Q: The target is antibiotic biosynthesis monooxygenase from Flavobacteriia: MNNLPEKPAYAVLFISEREVDPAPEGYPEMDDATMKEVSTIEGFIGFDVARTGKDGIFISYWRNVKAIEEWKHNKLHKAAKAEGHARWYDAYRTVICKIEHFDDFRRK

The starting antibody Fv, numbered sequentially along each chain, is: VH: QVQLQESGPGLVKPSETLSLTCTVSGFSVSDSDSHWVRQAPGKGLEWLGVILGDGSTDYNTPFTSRLTISVDTSKNQFSLKLSSVTAADTAVYYCARKKRNVLEHWGQGTLVTVSS VL: EIVLTQSPDFQSVTPKEKVTITCRASQSVYYFLHWYQQKPDQSPKLLIKHVDELESGIPSRFSGSGSGTDFTLTINSLEAEDAATYYCQQYQSLPLTFGQGTKLEIK

Predicted starting complex, target first:
Amino acid sequence: MNNLPEKPAYAVLFISEREVDPAPEGYPEMDDATMKEVSTIEGFIGFDVARTGKDGIFISYWRNVKAIEEWKHNKLHKAAKAEGHARWYDAYRTVICKIEHFDDFRRK
Amino acid sequence: QVQLQESGPGLVKPSETLSLTCTVSGFSVSDSDSHWVRQAPGKGLEWLGVILGDGSTDYNTPFTSRLTISVDTSKNQFSLKLSSVTAADTAVYYCARKKRNVLEHWGQGTLVTVSS
Amino acid sequence: EIVLTQSPDFQSVTPKEKVTITCRASQSVYYFLHWYQQKPDQSPKLLIKHVDELESGIPSRFSGSGSGTDFTLTINSLEAEDAATYYCQQYQSLPLTFGQGTKLEIK
Repeated sequence: MNNLPEKPAYAVLFISEREVDPAPEGYPEMDDATMKEVSTIEGFIGFDVARTGKDGIFISYWRNVKAIEEWKHNKLHKAAKAEGHARWYDAYRTVICKIEHFDDFRRK
Repeated sequence: QVQLQESGPGLVKPSETLSLTCTVSGFSVSDSDSHWVRQAPGKGLEWLGVILGDGSTDYNTPFTSRLTISVDTSKNQFSLKLSSVTAADTAVYYCARKKRNVLEHWGQGTLVTVSS
Repeated sequence: EIVLTQSPDFQSVTPKEKVTITCRASQSVYYFLHWYQQKPDQSPKLLIKHVDELESGIPSRFSGSGSGTDFTLTINSLEAEDAATYYCQQYQSLPLTFGQGTKLEIK
């Protein structure tokens, strides 16, 4: 679980089943490239990820809807989504959530 | 053109409040996250805190009881107050603007000396 | 809090040599790792952002690499004007933290 540099107002959940474990061909390279690209979006706060075999949950945290829309229309992100739809995922679900409550704890 | 400029007294007496203002141009303080960083003479950089465009703040742990960061959107300024200062608070104080998750623009810095 | 540890603390270097400065984070900072150059009596100057993205106006002899916890700043052919103190900085989580600095001096 990652620390966040600010309290998020929105979360985008990407829940997926990849076609093969540990990863489809080309997936690690594009995943790394998109992670780097999203880090430059104004209003992107951070993320959490968990994977078990082919199953994955990726949660991105955002300050506002404008930032989510900018990322949605990002050229690299759109290319990654197209490749994911065509080749990498057997199933996926995207959920955009407005956060009603956020609480954070880490044992020292 | 983005610019930040620190201003305030260069000398503050022990136990008093250090007060600085950052005047910005080329952007609105309401559209950006505004940070304060300091550097004691001969030492490294120390992050003090941030005020977001919506007025919410976060302070580095050692300063939570003494530090206040505030914004005045009508003057396009943000400010720092550090109470109960000691000689350990002598430093160059910088204001900085966050853009795209990096402190991209910095002021020139202002030296504040804490001395009797 | 994320601790950034730079190596070396100090290096005396000869012009035209390749210089490597390392930064190790106590936990992953992903791509929220940036490099600053600070010359005496000046404010920090952004050099490299997001690990390897060169800031506009910075000479191409500077480059960055790494990911996660281990990062490197490289100066491929040192020039005299590169004598300065270099800091890595993370923006993954608050508090924002800086490395302790690496001072480069010209032999």

A: Every structure and outcome here comes from computational prediction, with no laboratory measurement behind it.

Q: VL His50 rests against target Ser39 and Thr40, and VL Glu53 grazes that threonine. What effect do VL His50Leu and Glu53Asn have together?

A: A very unfavourable one: predicted binding suffers badly. The mutant has no reliable modelled placement, so its contacts are unknown. The histidine has more contact to lose, but the two mutations cannot be separated.

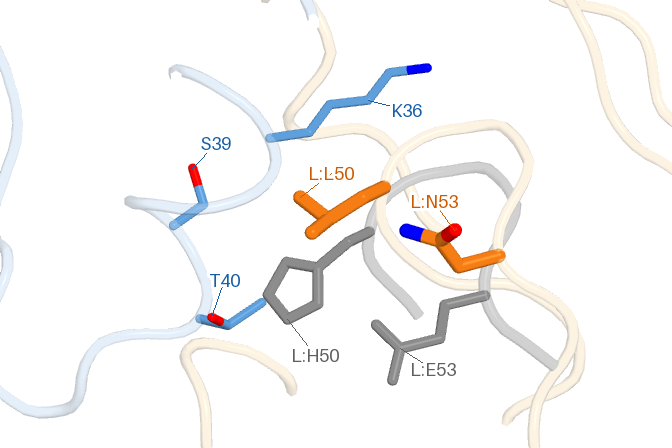
VL His50Leu and Glu53Asn beside target Lys36, Ser39 and Thr40, with old side chains gray, new ones orange and target residues blue. Throughout, dashed lines are the polar contacts of just the one model drawn; the text counts only contacts that most of the models share.

Q: VH Leu52 lies against target Glu6. Could VH Leu52Arg boost binding?

A: Yes, a boost is predicted, and this mutant becomes the reference. The arginine keeps the packing, adds a salt bridge to target Glu6 and hydrogen-bonds to the backbone of target Pro5. These gains probably outweigh its closeness to the like charge of target Arg63.

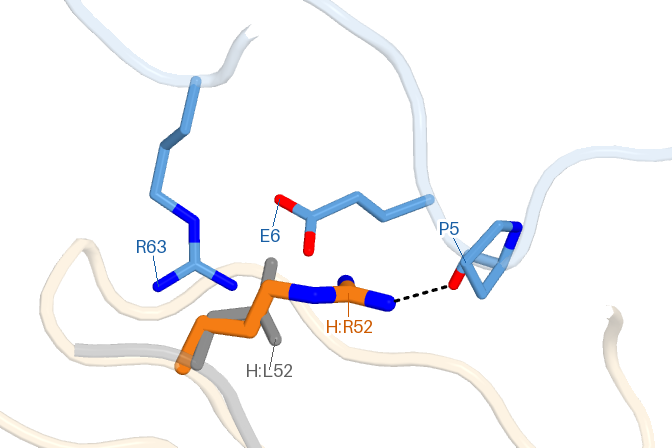
VH Leu52Arg with target Pro5, Glu6 and Arg63.

Q: VL Tyr30 packs against target Asn2 and Phe47, hydrogen-bonding to the former. What happens to affinity with VL Tyr30Ser?

A: Predicted affinity holds about steady, and the reference stays. Serine only brushes target Phe47, and VL Tyr31 stops packing against target Asp32. The lost contacts apparently contribute little overall.

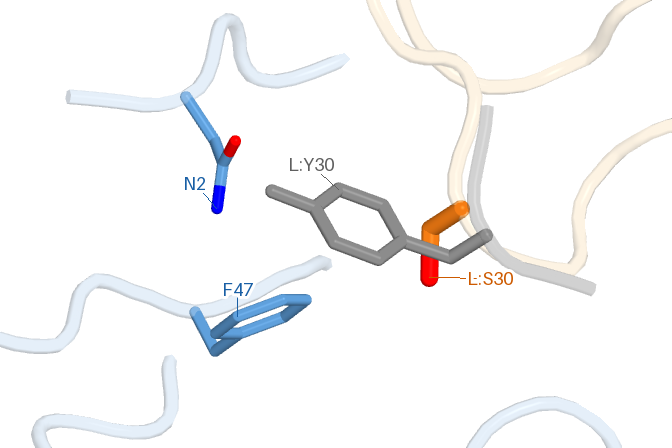
VL Tyr30Ser with target Asn2 and Phe47.

Q: VL Glu53 has no lasting target contact in the reference. How does VL Glu53Ile compare?

A: It is predicted to outperform the reference, and replaces it. Isoleucine packs against target Lys36, plausibly using the hydrocarbon stretch of the lysine side chain. VH Arg100 also gains packing against target Glu42.

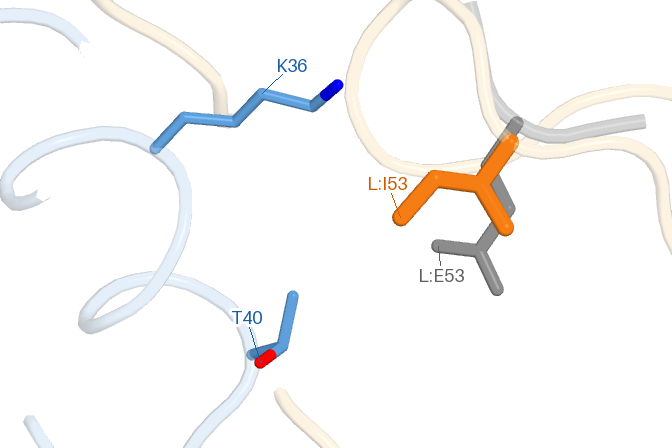
VL Glu53Ile with target Lys36 and Thr40.

Q: VH Arg52 pairs with target Glu6 and bonds to the backbone of target Pro5. Which way does VH Arg52Gly shift affinity?

A: Sharply downward in the prediction, so the arginine stays. No dependable bound arrangement emerges. Glycine offers neither arginine's polar bonds nor leucine's packing, and it may also loosen the loop.

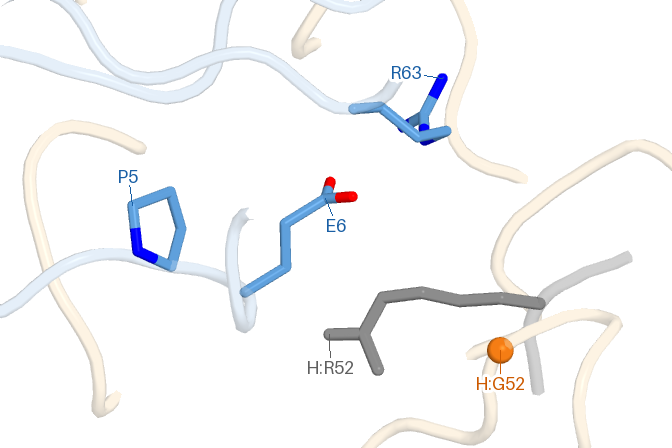
VH Arg52Gly with target Pro5, Glu6 and Arg63.

Q: VL Phe32 sits against target Ser39 and Phe44, and VL Ile53 against target Lys36. Does binding get worse or better with VL Phe32Arg plus Ile53Lys?

A: Worse, by prediction, so neither is kept. VL Arg32 hydrogen-bonds to target Ser39 and still meets target Phe44, while VL Lys53 forms a salt bridge with target Glu37. However, VL Tyr31 loses target Met35, and VL Gln92 loses its bond to the backbone of target Asn3. The new polar contacts may not repay the lost nonpolar packing, though either mutation could be responsible.

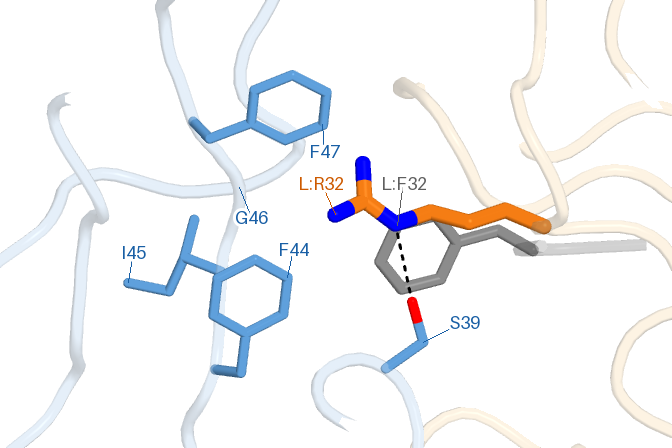
VL Phe32Arg with target Ser39, Phe44, Ile45 and Phe47.

Q: VL Tyr30 touches target Asn2 and Phe47, and VL Asp52 forms a salt bridge with target Lys36. What is the effect of VL Tyr30Ile with Asp52Ile?

A: Strongly unfavourable for modelled binding, and the reference stands. Each isoleucine packs against its predecessor's partners, but the hydrogen bond to target Asn2 and the salt bridge disappear. VL Ile53 also loses target Lys36. Since serine is tolerated at VL position 30, the missing salt bridge is the likelier cause, though it is not isolated.

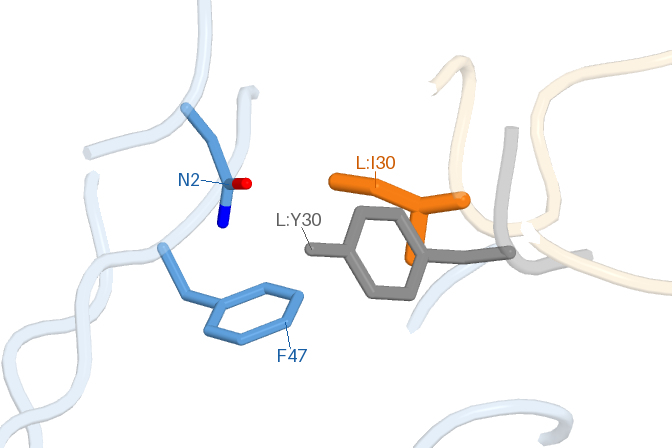
VL Tyr30Ile with target Asn2 and Phe47.

Q: VL His50 meets target Ser39 and Thr40, on the helix where VL Asp52 pairs with target Lys36. Could VL His50Ala with Asp52Trp strengthen binding?

A: No, binding is expected to weaken greatly, and both are dropped. The modelled complex is too uncertain to read. Alanine may leave a gap, while tryptophan puts bulk where a complementary charge was.

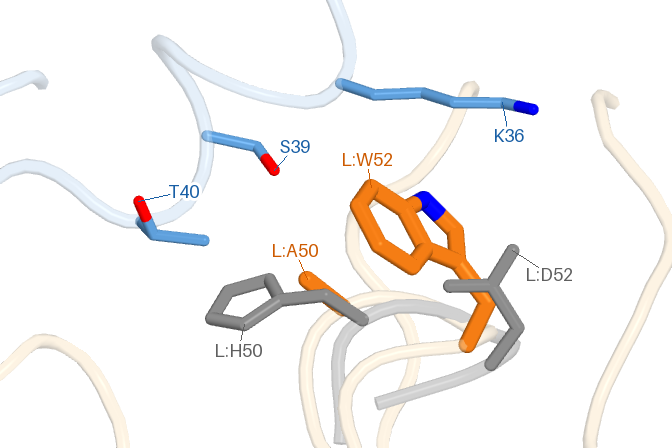
VL His50Ala and Asp52Trp with target Lys36, Ser39 and Thr40.

Q: VH Arg100 packs against and hydrogen-bonds to target Thr40 and Glu42, and forms a salt bridge with target Glu70. What happens with VH Arg100Leu?

A: Computed affinity falls, so arginine remains. Only the backbone hydrogen bond to target Glu42 survives at this position, and VL Ile53 loses target Lys36. The loss probably reflects leucine's shorter reach and lack of charge.

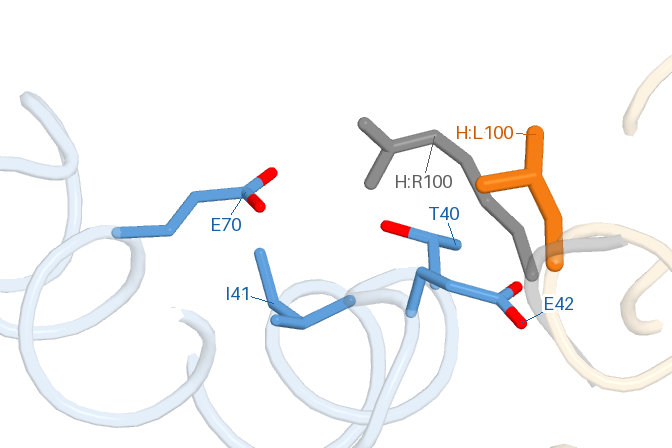
VH Arg100Leu with target Thr40, Ile41, Glu42 and Glu70.

Q: VH Lys98 forms a salt bridge with target Glu42, close to target Arg63. How does VH Lys98Gly compare with the reference?

A: It falls far short in predicted affinity and is set aside. Glycine makes no stable target contact, and VH Arg100 loses target Thr40 and its backbone bond to target Glu42. New contacts from VH Lys99 and VL Tyr91 evidently fail to compensate. The lysine may both supply charge and position its loop.

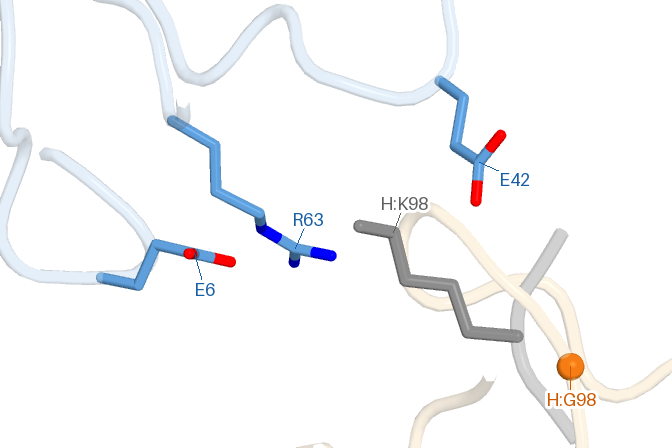
VH Lys98Gly with target Glu6, Glu42 and Arg63.

Q: VL Phe32 leans on target Ser39 and Phe44. In which direction does VL Phe32His move affinity?

A: Downward, as modelled, so phenylalanine stays. Histidine hydrogen-bonds to target Ser39 and trades target Phe44 for Phe47, while VL Ile53 and Gln92 lose contacts. As with arginine here, a new hydrogen bond accompanies a poorer result, suggesting that this site prefers a nonpolar ring.

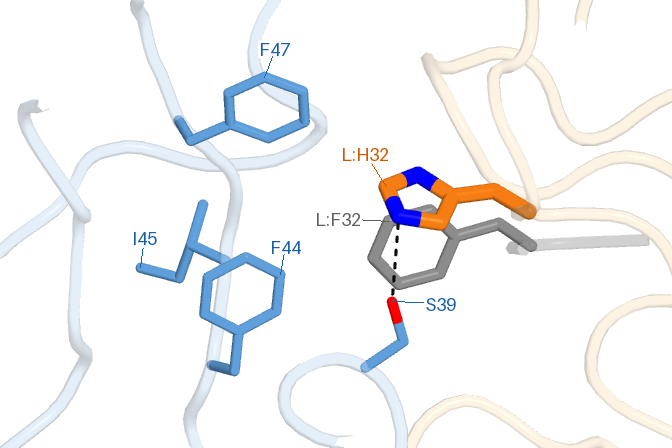
VL Phe32His with target Ser39, Phe44, Ile45 and Phe47.

Q: VH Lys98 pairs with target Glu42, and VL Leu94 rests on target Pro5. Is binding worse or better with VH Lys98Glu plus VL Leu94Met?

A: Much worse in the prediction, and neither is carried forward. There is no trustworthy complex to inspect. Reversing the charge beside target Glu42 probably turns attraction into repulsion, but the methionine's share is unknown.

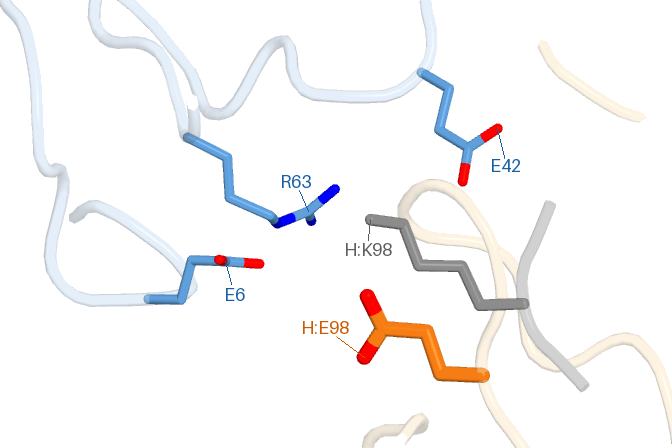
VH Lys98Glu with target Glu6, Glu42 and Arg63.

Q: VH Asp33 forms a salt bridge with target Arg63. VL Tyr31 lies across target Asp32, Met35 and Lys36, hydrogen-bonding to the first. How do VH Asp33Trp and VL Tyr31Ser together affect binding?

A: Predicted binding suffers severely, leaving the reference unchanged. The mutant cannot be placed with confidence. Losing the charge pair, losing the ring's broad contact with the helix, or both could explain it.

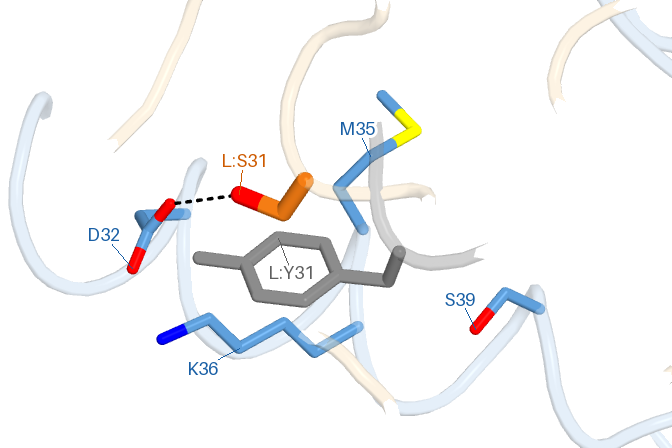
VL Tyr31Ser with target Asp32, Met35, Lys36 and Ser39.

Q: Neither VH Gly53 nor VH Glu104 consistently touches the target. Could VH Gly53Ile with Glu104Ala boost binding?

A: Yes, predicted binding improves, and this becomes the reference. The isoleucine just grazes target Arg63, and the alanine makes no steady contact. The contacts do not explain the gain, and neither mutation can take sole credit.

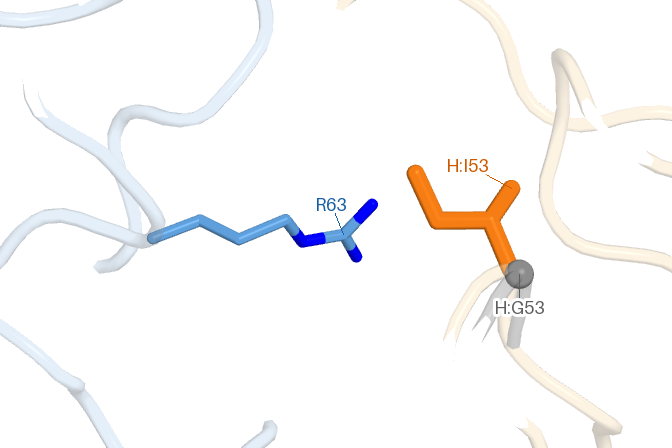
VH Gly53Ile with target Arg63.

Q: VH Asp33 pairs with target Arg63 but sits near the like charge of target Glu6. What happens to affinity with VH Asp33Asn?

A: Predicted affinity falls steeply, so aspartate stays. Asparagine hydrogen-bonds to target Glu6, but the salt bridge to target Arg63 goes, as does the one between VH Arg52 and target Glu6. These charges seem to work as a network, which removing a single charge unsettles.

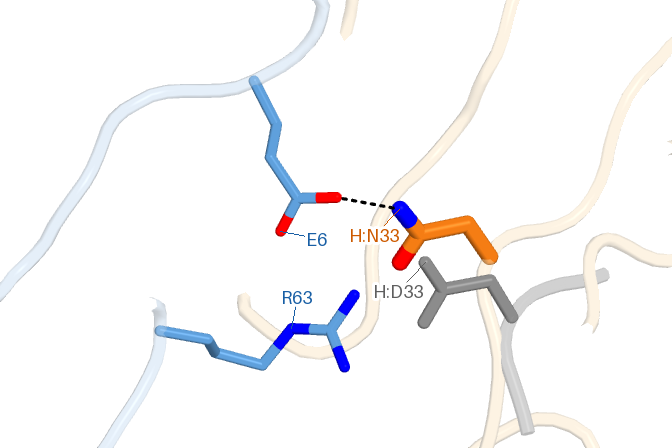
VH Asp33Asn with target Glu6 and Arg63.

Q: Which design comes out best overall?

A: The one carrying VH Leu52Arg, Gly53Ile and Glu104Ala with VL Glu53Ile, predicted to bind far better than the start: VH: QVQLQESGPGLVKPSETLSLTCTVSGFSVSDSDSHWVRQAPGKGLEWLGVIRIDGSTDYNTPFTSRLTISVDTSKNQFSLKLSSVTAADTAVYYCARKKRNVLAHWGQGTLVTVSS VL: EIVLTQSPDFQSVTPKEKVTITCRASQSVYYFLHWYQQKPDQSPKLLIKHVDILESGIPSRFSGSGSGTDFTLTINSLEAEDAATYYCQQYQSLPLTFGQGTKLEIK

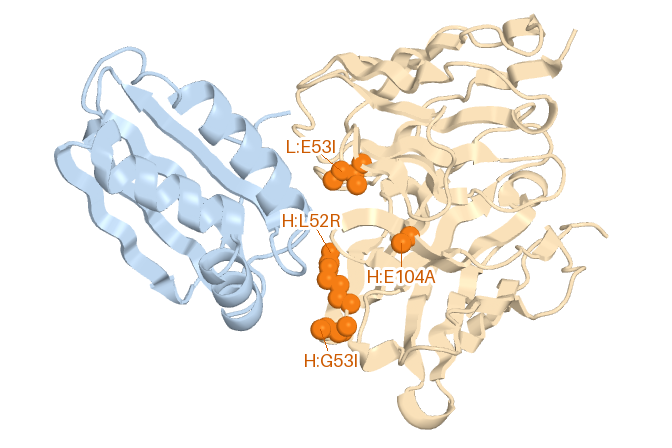
The final complex, with the target pale blue, the binder pale orange and side chains that differ from the start as orange spheres.

Q: What does this target want from a binder?

A: On VH, the predictions favour complementary charges: Asp33 and Arg52 facing target Arg63 and Glu6, and the long, positive VH Lys98 and Arg100 reaching target Glu42 and Glu70. VH Ile53 and Ala104 are favoured as a pair, for unclear reasons.

On VL, they favour nonpolar packing, with Phe32 against target Ser39 and Phe44, and VL Ile53 against target Lys36. VL Tyr31, His50 and Asp52 look worth keeping along the target helix, though that evidence comes only from double mutants. VL position 30 tolerates serine.

The predictions argue against removing or reversing the salt-bridging VH charges, even where a like charge sits nearby, and against trading the nonpolar ring at VL position 32 for a hydrogen bond.